Reading a minibinder interface through its mutants

The target is a phage head-tail adapter protein from bacteria.

Target sequence: MTECQIFLIHPGEKQTDDEKTPVFAQVYPIGRDEFQAAGVNGYKAENRFDVWAEEYDEQPELQFGKKRLTIYRTYGVRADGKIELYAAERVGNYGR

Starting minibinder: QSEIEIVRELRERNGQRYMRYLVKKGKIVRRADGSVSDADQAIFDRLYAERVAQGQRLLAALQ

Folding the sequences together gives this model.
Amino acid sequence: MTECQIFLIHPGEKQTDDEKTPVFAQVYPIGRDEFQAAGVNGYKAENRFDVWAEEYDEQPELQFGKKRLTIYRTYGVRADGKIELYAAERVGNYGR
Amino acid sequence: QSEIEIVRELRERNGQRYMRYLVKKGKIVRRADGSVSDADQAIFDRLYAERVAQGQRLLAALQ
């Protein structure tokens, strides 16, 4: 588990119009079953991002370091107040 | 804006967003003047402490 700051993104019509919200996250590796399920749906997933539920406003994307990822699945809110964000690069897709 | 400055600002802003979230979920009641009871303030402080601790860990790691 790694803790870091990420950006949650509401995309605009252009990248310069993106609304980026910094949030704290705990970063976990995903399991084999999640990796395979994501792959079937066109995602190369590596990580799960746990964020405080009050910080998540249904953003479809996040920025993790230099990577811009699509949030393809969520789970929560957990009893500890967090929501799990499953995010990955979409394989072979750079479009909007 | 530096990563340290972002984390410091997040710590401050998280409190306002979390208070609004707790009001929306009905765990805290905000009065007409914007204040909360002492009991509700204590609930907020207890629940928010882990968010503060996370921010402090992140700042320490950046220094």
């Amino acid at each position: 588990m790694t803790e870091c700051q990420i950006f949650l993104i509401h995309p605009g019509e252009k990248q310069t119009d993106d609304e980026k919200t910094p949030v704290f996250a705990q970063v976990y590796p995903i399991g084999r079953d999640e990796f395979q399920a994501a792959g079937v749906n066109g995602y190369k997933a590596e990580n799960r991002f746990d964020v405080w539920a009050e910080e998540y406003d249904e953003q479809p994307e996040l920025q993790f370091g230099k990577k811009r990822l699509t949030i393809y699945r969520t789970y929560g809110v957990r009893a500890d107040g967090k929501i799990e964000l499953y995010a990955a690069e979409r394989v072979g897709n750079y479009g909007r | 804006q530096s990563e340290i400055e972002i984390v410091r600002e997040l710590r401050e802003r998280n409190g306002q967003r979390y208070m609004r979230y707790l009001v929306k979920k009905g765990k805290i009641v905000r009065r007409a003047d914007g204040s909360v009871s002492d009991a509700d303030q204590a609930i907020f402080d207890r629940l928010y402490a882990e968010r503060v601790a996370q921010g402090q860990r992140l700042l320490a790691a950046l220094q």

However plausible they look, the structures and binding effects described here are computed, not measured.

Problem: Would dropping the I6V, R17H mutant from the panel mean missing a better binder?

Solution: No, predicted binding declines. On the binder's first helix, Ile6 rests against target Gln5 and Pro22, and Arg17 forms a salt bridge with target Glu55. The mutant cannot be placed reliably. Valine's shorter reach or histidine's mostly neutral ring could be responsible.

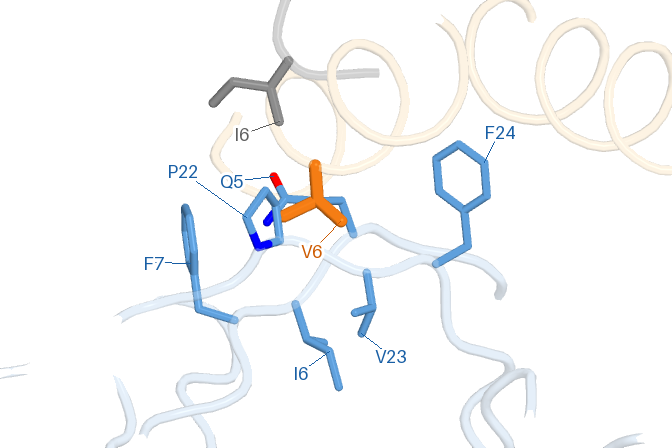
I6V overlaid on the earlier pose near target Gln5 and Pro22, with the old side chain gray, the new one orange and target residues blue. Only one of the repeated predictions is pictured each time, with dashes for its possible hydrogen bonds; the discussion ignores those that don't recur across predictions.

Problem: What is the predicted binding outcome of N14Y with Q54R?

Solution: A large reduction. Binder Asn14 only grazes the target, but Gln54, on the binder's second helix, hydrogen-bonds to target Glu3 and Trp52 and leans on Phe24. The mutant has no dependable pose, perhaps because arginine cannot reproduce that arrangement, though either substitution may contribute.

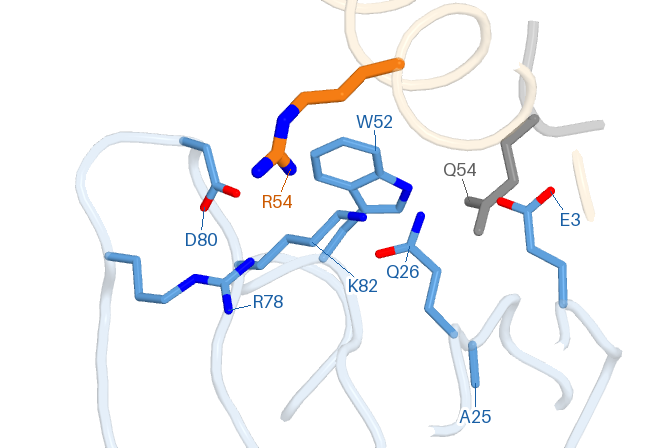
Q54R overlaid on the earlier pose near target Glu3, Gln26 and Trp52.

Problem: Is L58I expected to increase affinity for the target?

Solution: Yes, an increase is expected, and this mutant becomes the running best. Leucine and isoleucine both sit against target Glu3, Cys4 and Phe24, so the contacts don't explain the gain. Isoleucine's branching may simply fit better.

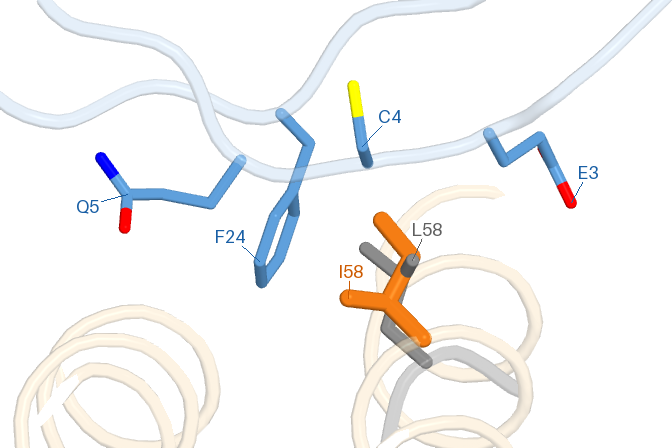
L58I beside target Glu3, Cys4 and Phe24.

Problem: Would you expect G55E to destabilise the complex?

Solution: Yes, it is predicted to be less stable. Binder Gly55 hardly reaches target Phe24. Glutamate does lie against the ring, but binder Leu10 loses its contact with target Val23. A larger, charged group beside this hydrophobic patch may nudge the binder aside.

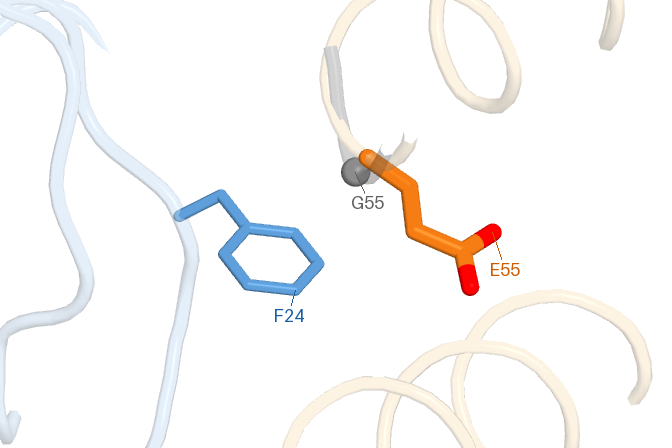
G55E beside target Phe24.

Problem: Do R51F and R57I make the binder stickier?

Solution: No, it is predicted to be far less sticky. Binder Arg51 lies against target Trp52 and pairs with target Glu54, while binder Arg57 pairs with target Glu3. Hydrophobic replacements can form neither salt bridge, which may be why no convincing complex emerges.

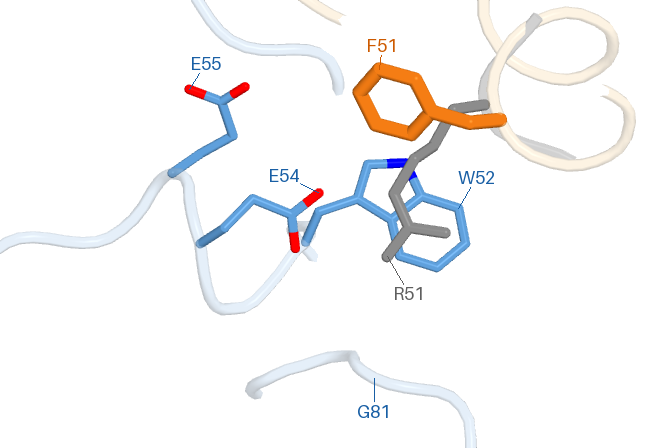
R51F overlaid on the earlier pose near target Trp52 and Glu54.

Problem: Would skipping L10Y with R17D mean missing a better binder?

Solution: No, modelled binding declines. Binder Tyr10 keeps leucine's contacts with target Pro22, Val23 and Phe24 and adds a hydrogen bond to Glu55. However, binder Asp17 loses arginine's salt bridge to that same glutamate and may repel it. Binder Ile6 also leaves target Gln5, and binder Arg51 loses its bridge to target Glu54.

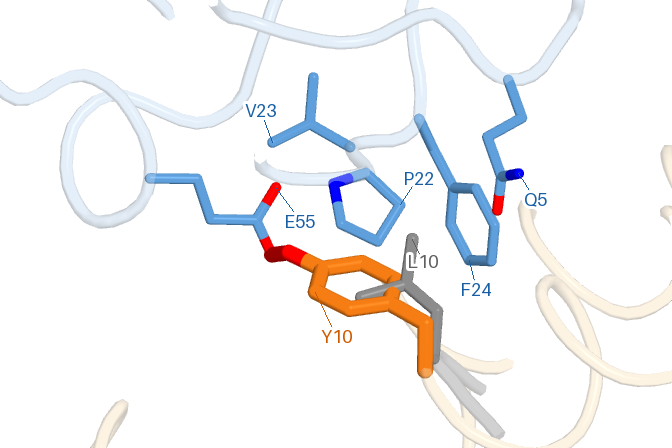
L10Y beside target Pro22, Val23, Phe24 and Glu55.

Problem: What does E3H do to predicted binding?

Solution: It reduces it. Binder Glu3, early in the first helix, only brushes target Gln5, and histidine makes no lasting contact. The contacts leave this loss unexplained.

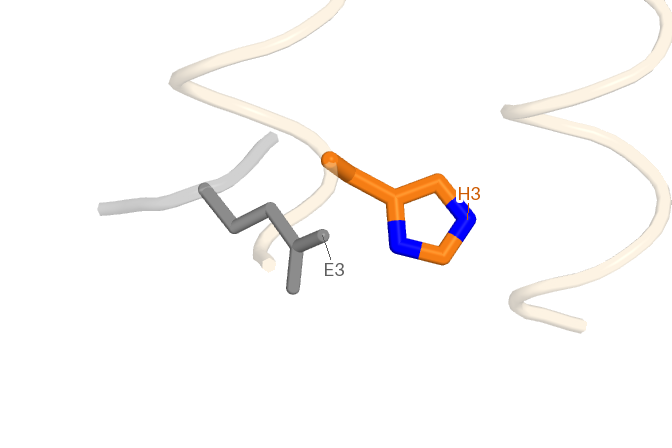
E3H, with the old binder overlaid on the new pose and no target residue near enough to draw.

Problem: Are Q54K and R57K expected to increase affinity?

Solution: No, a large decrease is expected, and the binder's placement becomes uncertain. Lysine keeps the charge that binder Arg57 offers target Glu3, though with different geometry. At binder position 54, it lacks the amide that hydrogen-bonds to target Glu3 and Trp52. Either change could matter.

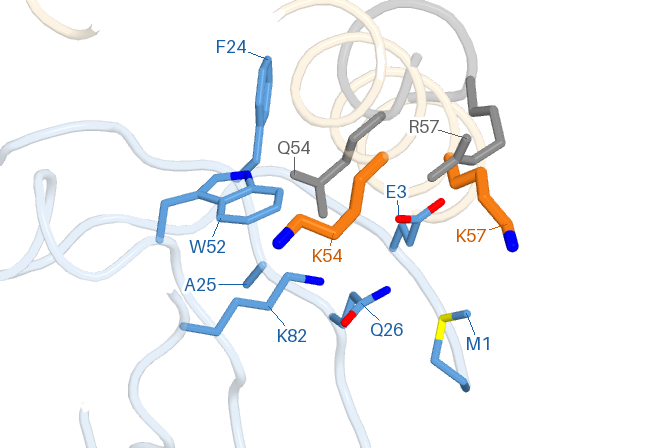
Q54K and R57K overlaid on the earlier pose near target Glu3, Phe24 and Trp52.

Problem: Would you expect Q54R alone to destabilise the complex?

Solution: Yes, the predicted loss is severe, with no trustworthy pose. Glutamine can both donate and accept hydrogen bonds, which suits target Glu3 and Trp52 respectively. Arginine's side chain, like lysine's, only donates, a plausible reason for the poor fit.

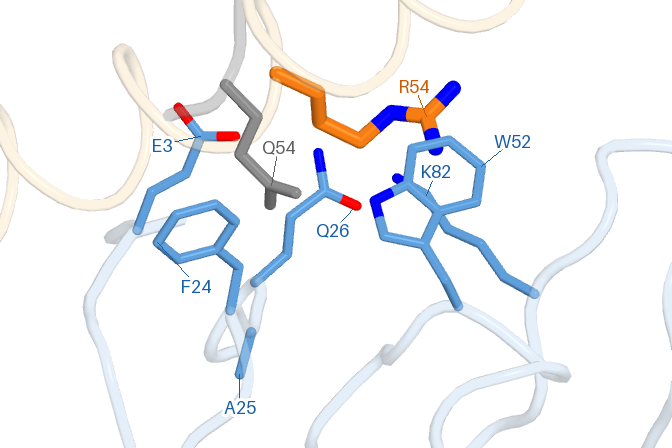
Q54R overlaid on the earlier pose near target Glu3, Trp52 and Lys82.

Problem: Does pairing K24E with Q54R make the binder stickier?

Solution: No, it is computed to be far less sticky than the running best, and its position is unresolved. Binder Lys24, on the first helix, has no consistent target contact. Losing binder Gln54 is probably enough to account for the result.

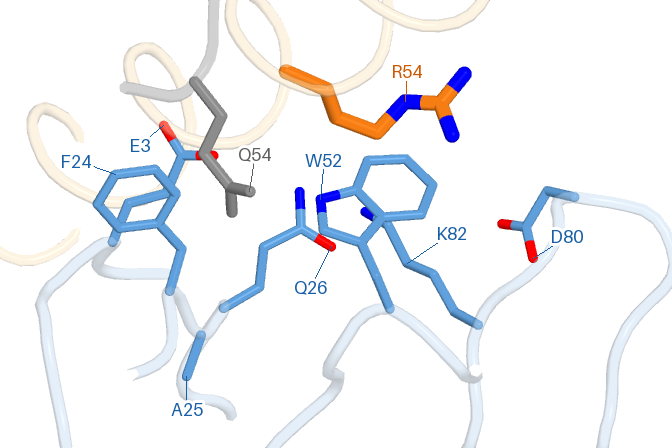
Q54R overlaid on the earlier pose near target Glu3, Trp52 and Asp80.

Problem: Would leaving out R51Y mean missing a better binder?

Solution: No, predicted binding is about the same, so binder Arg51 stays. Tyrosine gives up the salt bridge to target Glu54 but keeps target Trp52 and reaches Phe24. Elsewhere, binder Arg13 gains a salt bridge to target Glu55, binder Arg17 meets target Glu54, and binder Tyr18 meets target Trp52. These gains may offset the loss.

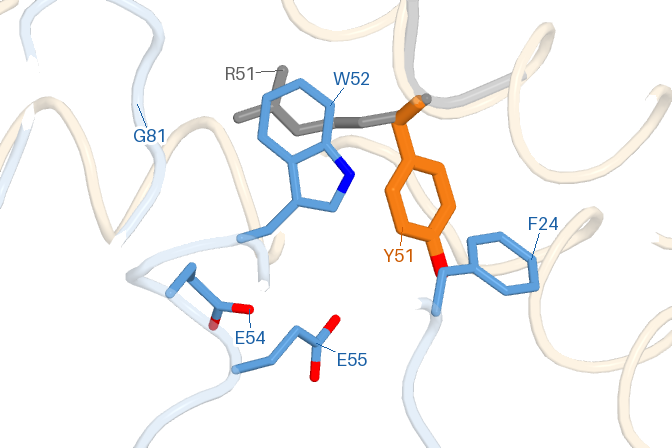
R51Y beside target Phe24, Trp52 and Glu54.

Problem: What is the computed binding outcome of L10T with I58S?

Solution: A large reduction. Binder Leu10 and Ile58 approach target Phe24 from different helices. Small polar replacements probably leave that hydrophobic patch poorly covered, although without a reliable pose this remains an inference.

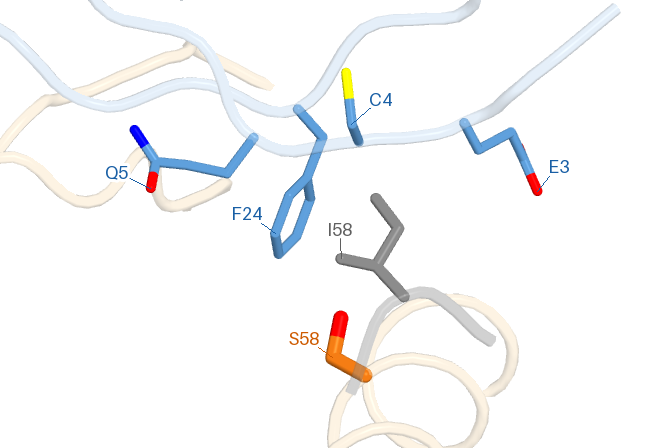
I58S overlaid on the earlier pose near target Glu3, Cys4 and Phe24.

Problem: Are V7W and I58V expected to raise affinity?

Solution: No, a large decrease is expected, with no clear binding mode. In the running best, binder Val7 fits against target Gln5 and Phe24, where tryptophan may be too bulky. I58V meanwhile trims a side chain touching target Glu3, Cys4 and Phe24. This mutant cannot separate the effects.

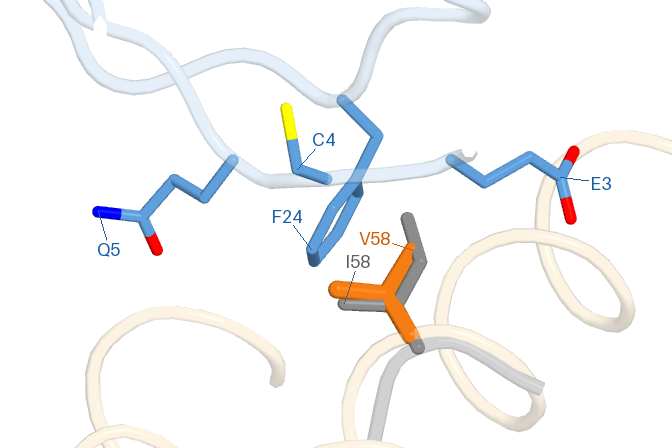
I58V with target Glu3, Cys4 and Phe24.

Problem: Would you expect R51L to destabilise the complex?

Solution: Yes, the modelled complex is far less stable and has no well-defined arrangement. Leucine cannot form arginine's salt bridge with target Glu54, but neither can the tolerated tyrosine. Perhaps the site beside target Trp52 needs a long side chain with a flat group and a polar tip.

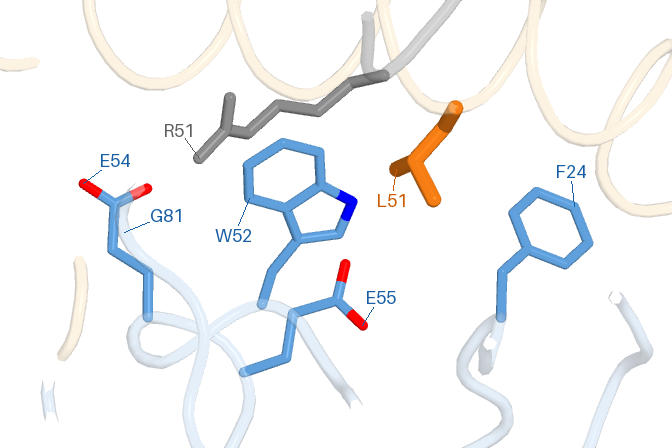
R51L with target Trp52 and Glu54.

Problem: Do R11I and Y18L make the binder stickier?

Solution: Yes, it is predicted to be far stickier, and both substitutions join L58I in the running best. On the first helix, binder Arg11 only skims target Phe24, whereas isoleucine settles against it. Binder Leu18 keeps tyrosine's contact with target Glu54, and binder Tyr21 picks up target Ala53. Better hydrophobic cover for Phe24 is an appealing explanation, but neither substitution can take sole credit.

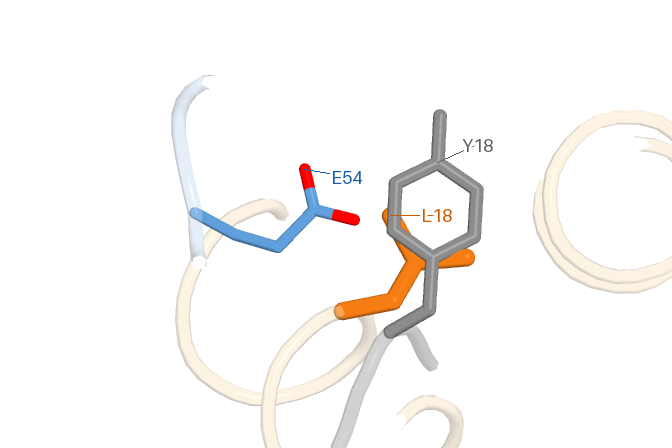
Y18L beside target Glu54.

Problem: Would dropping R17Y with G55L mean missing a better binder?

Solution: No, predicted binding falls sharply, and the mutant cannot be positioned with confidence. Tyrosine removes the charge that binder Arg17 presents to target Glu55. Leucine at binder position 55 may crowd the space beside target Phe24, as suspected for glutamate.

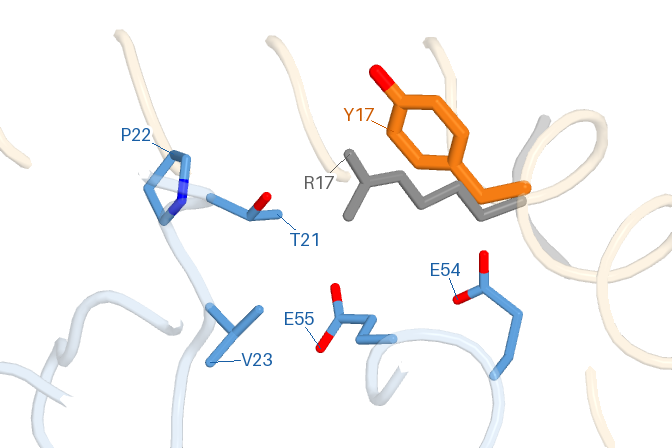
R17Y with target Glu54 and Glu55.

Problem: What is the predicted outcome of N14S with I58V?

Solution: No meaningful shift, so neither is carried forward. Binder position 14 remains peripheral, just brushing target Glu55, and valine keeps isoleucine's contacts with target Glu3, Cys4 and Phe24. This points to tryptophan as the likelier trouble in the V7W, I58V mutant, though the background differs.

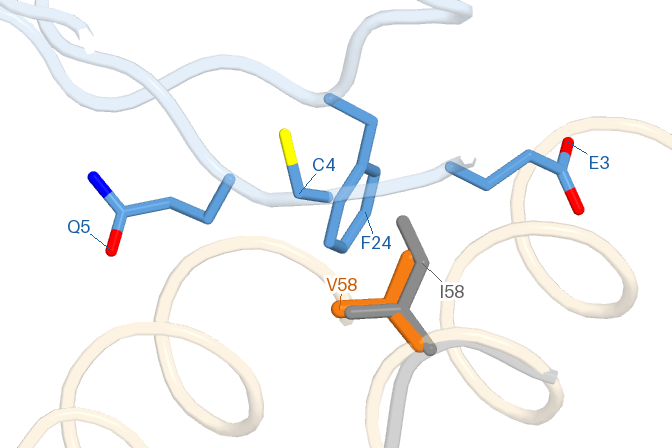
I58V beside target Glu3, Cys4 and Phe24.

Problem: Are I6K and L10Y expected to increase affinity?

Solution: No, a large decrease is expected. Binder Lys6 scarcely reaches target Gln5, and both substituted positions lose target Pro22. Binder Tyr10 again hydrogen-bonds to target Glu55, which apparently cannot make up for the lost hydrophobic packing.

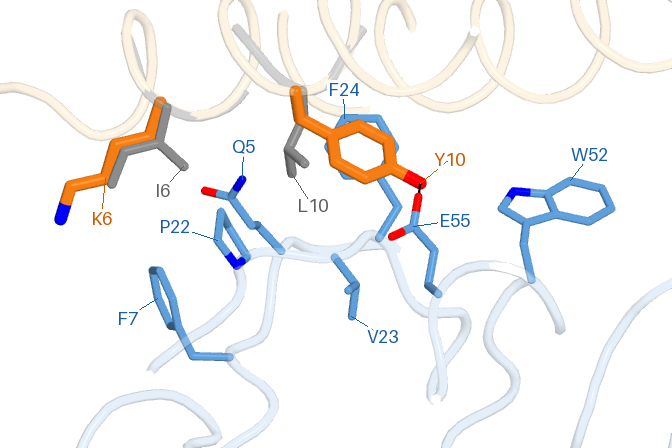
L10Y and I6K with target Gln5, Pro22, Phe24 and Glu55.

Problem: Would you expect Q54R to destabilise the complex now that R11I and Y18L are present?

Solution: Yes, predicted stability falls, though less steeply than before. This time there is a pose to inspect. Arginine forms a salt bridge with target Glu3, hydrogen-bonds to Gln26 and touches Phe24 and Trp52. But glutamine's hydrogen bond to target Trp52 is gone, and the new positive charge sits near target Lys82. Those costs seem to outweigh the gains.

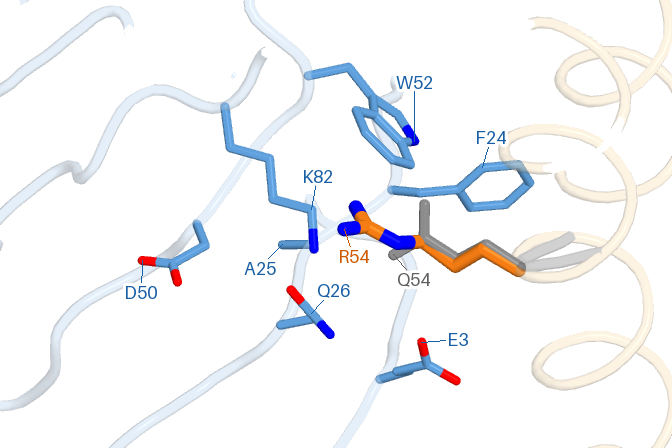
Q54R beside target Glu3, Gln26, Trp52 and Lys82.

The best design overall carries R11I, Y18L and L58I. Its interface is modelled with confidence, and it is predicted to bind far better than the start.

Final sequence: QSEIEIVRELIERNGQRLMRYLVKKGKIVRRADGSVSDADQAIFDRLYAERVAQGQRILAALQ

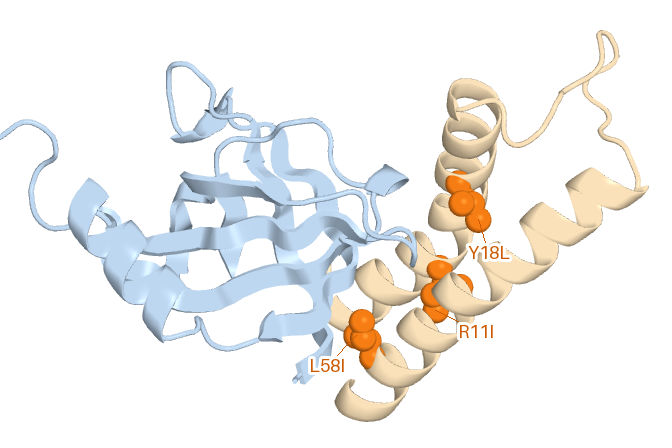
The final complex, with the target pale blue, the binder pale orange, and R11I, Y18L and L58I as orange spheres.

The predictions favor a binder that covers target Pro22, Val23 and Phe24 with medium-sized aliphatic side chains: Ile6, Val7, Leu10, Ile11 and Ile58. Beside that patch, they favor glutamine at binder position 54, hydrogen-bonding to target Glu3 and Trp52. Binder Leu18 and Tyr21 rest against target Glu54, and binder Glu50 against target Trp52.

They also favor arginines facing the target's acids: binder Arg13 and Arg17 for Glu55, Arg51 for Glu54, and Arg57 for Glu3. Tyrosine is a workable alternative at binder position 51. Single substitutions in the binder argue against arginine at 54, leucine at 51, glutamate at 55 and histidine at 3. Paired substitutions add more tentative warnings against bulk at 7, polar groups at 6, 10 and 58, and loss of the positive charge at 17.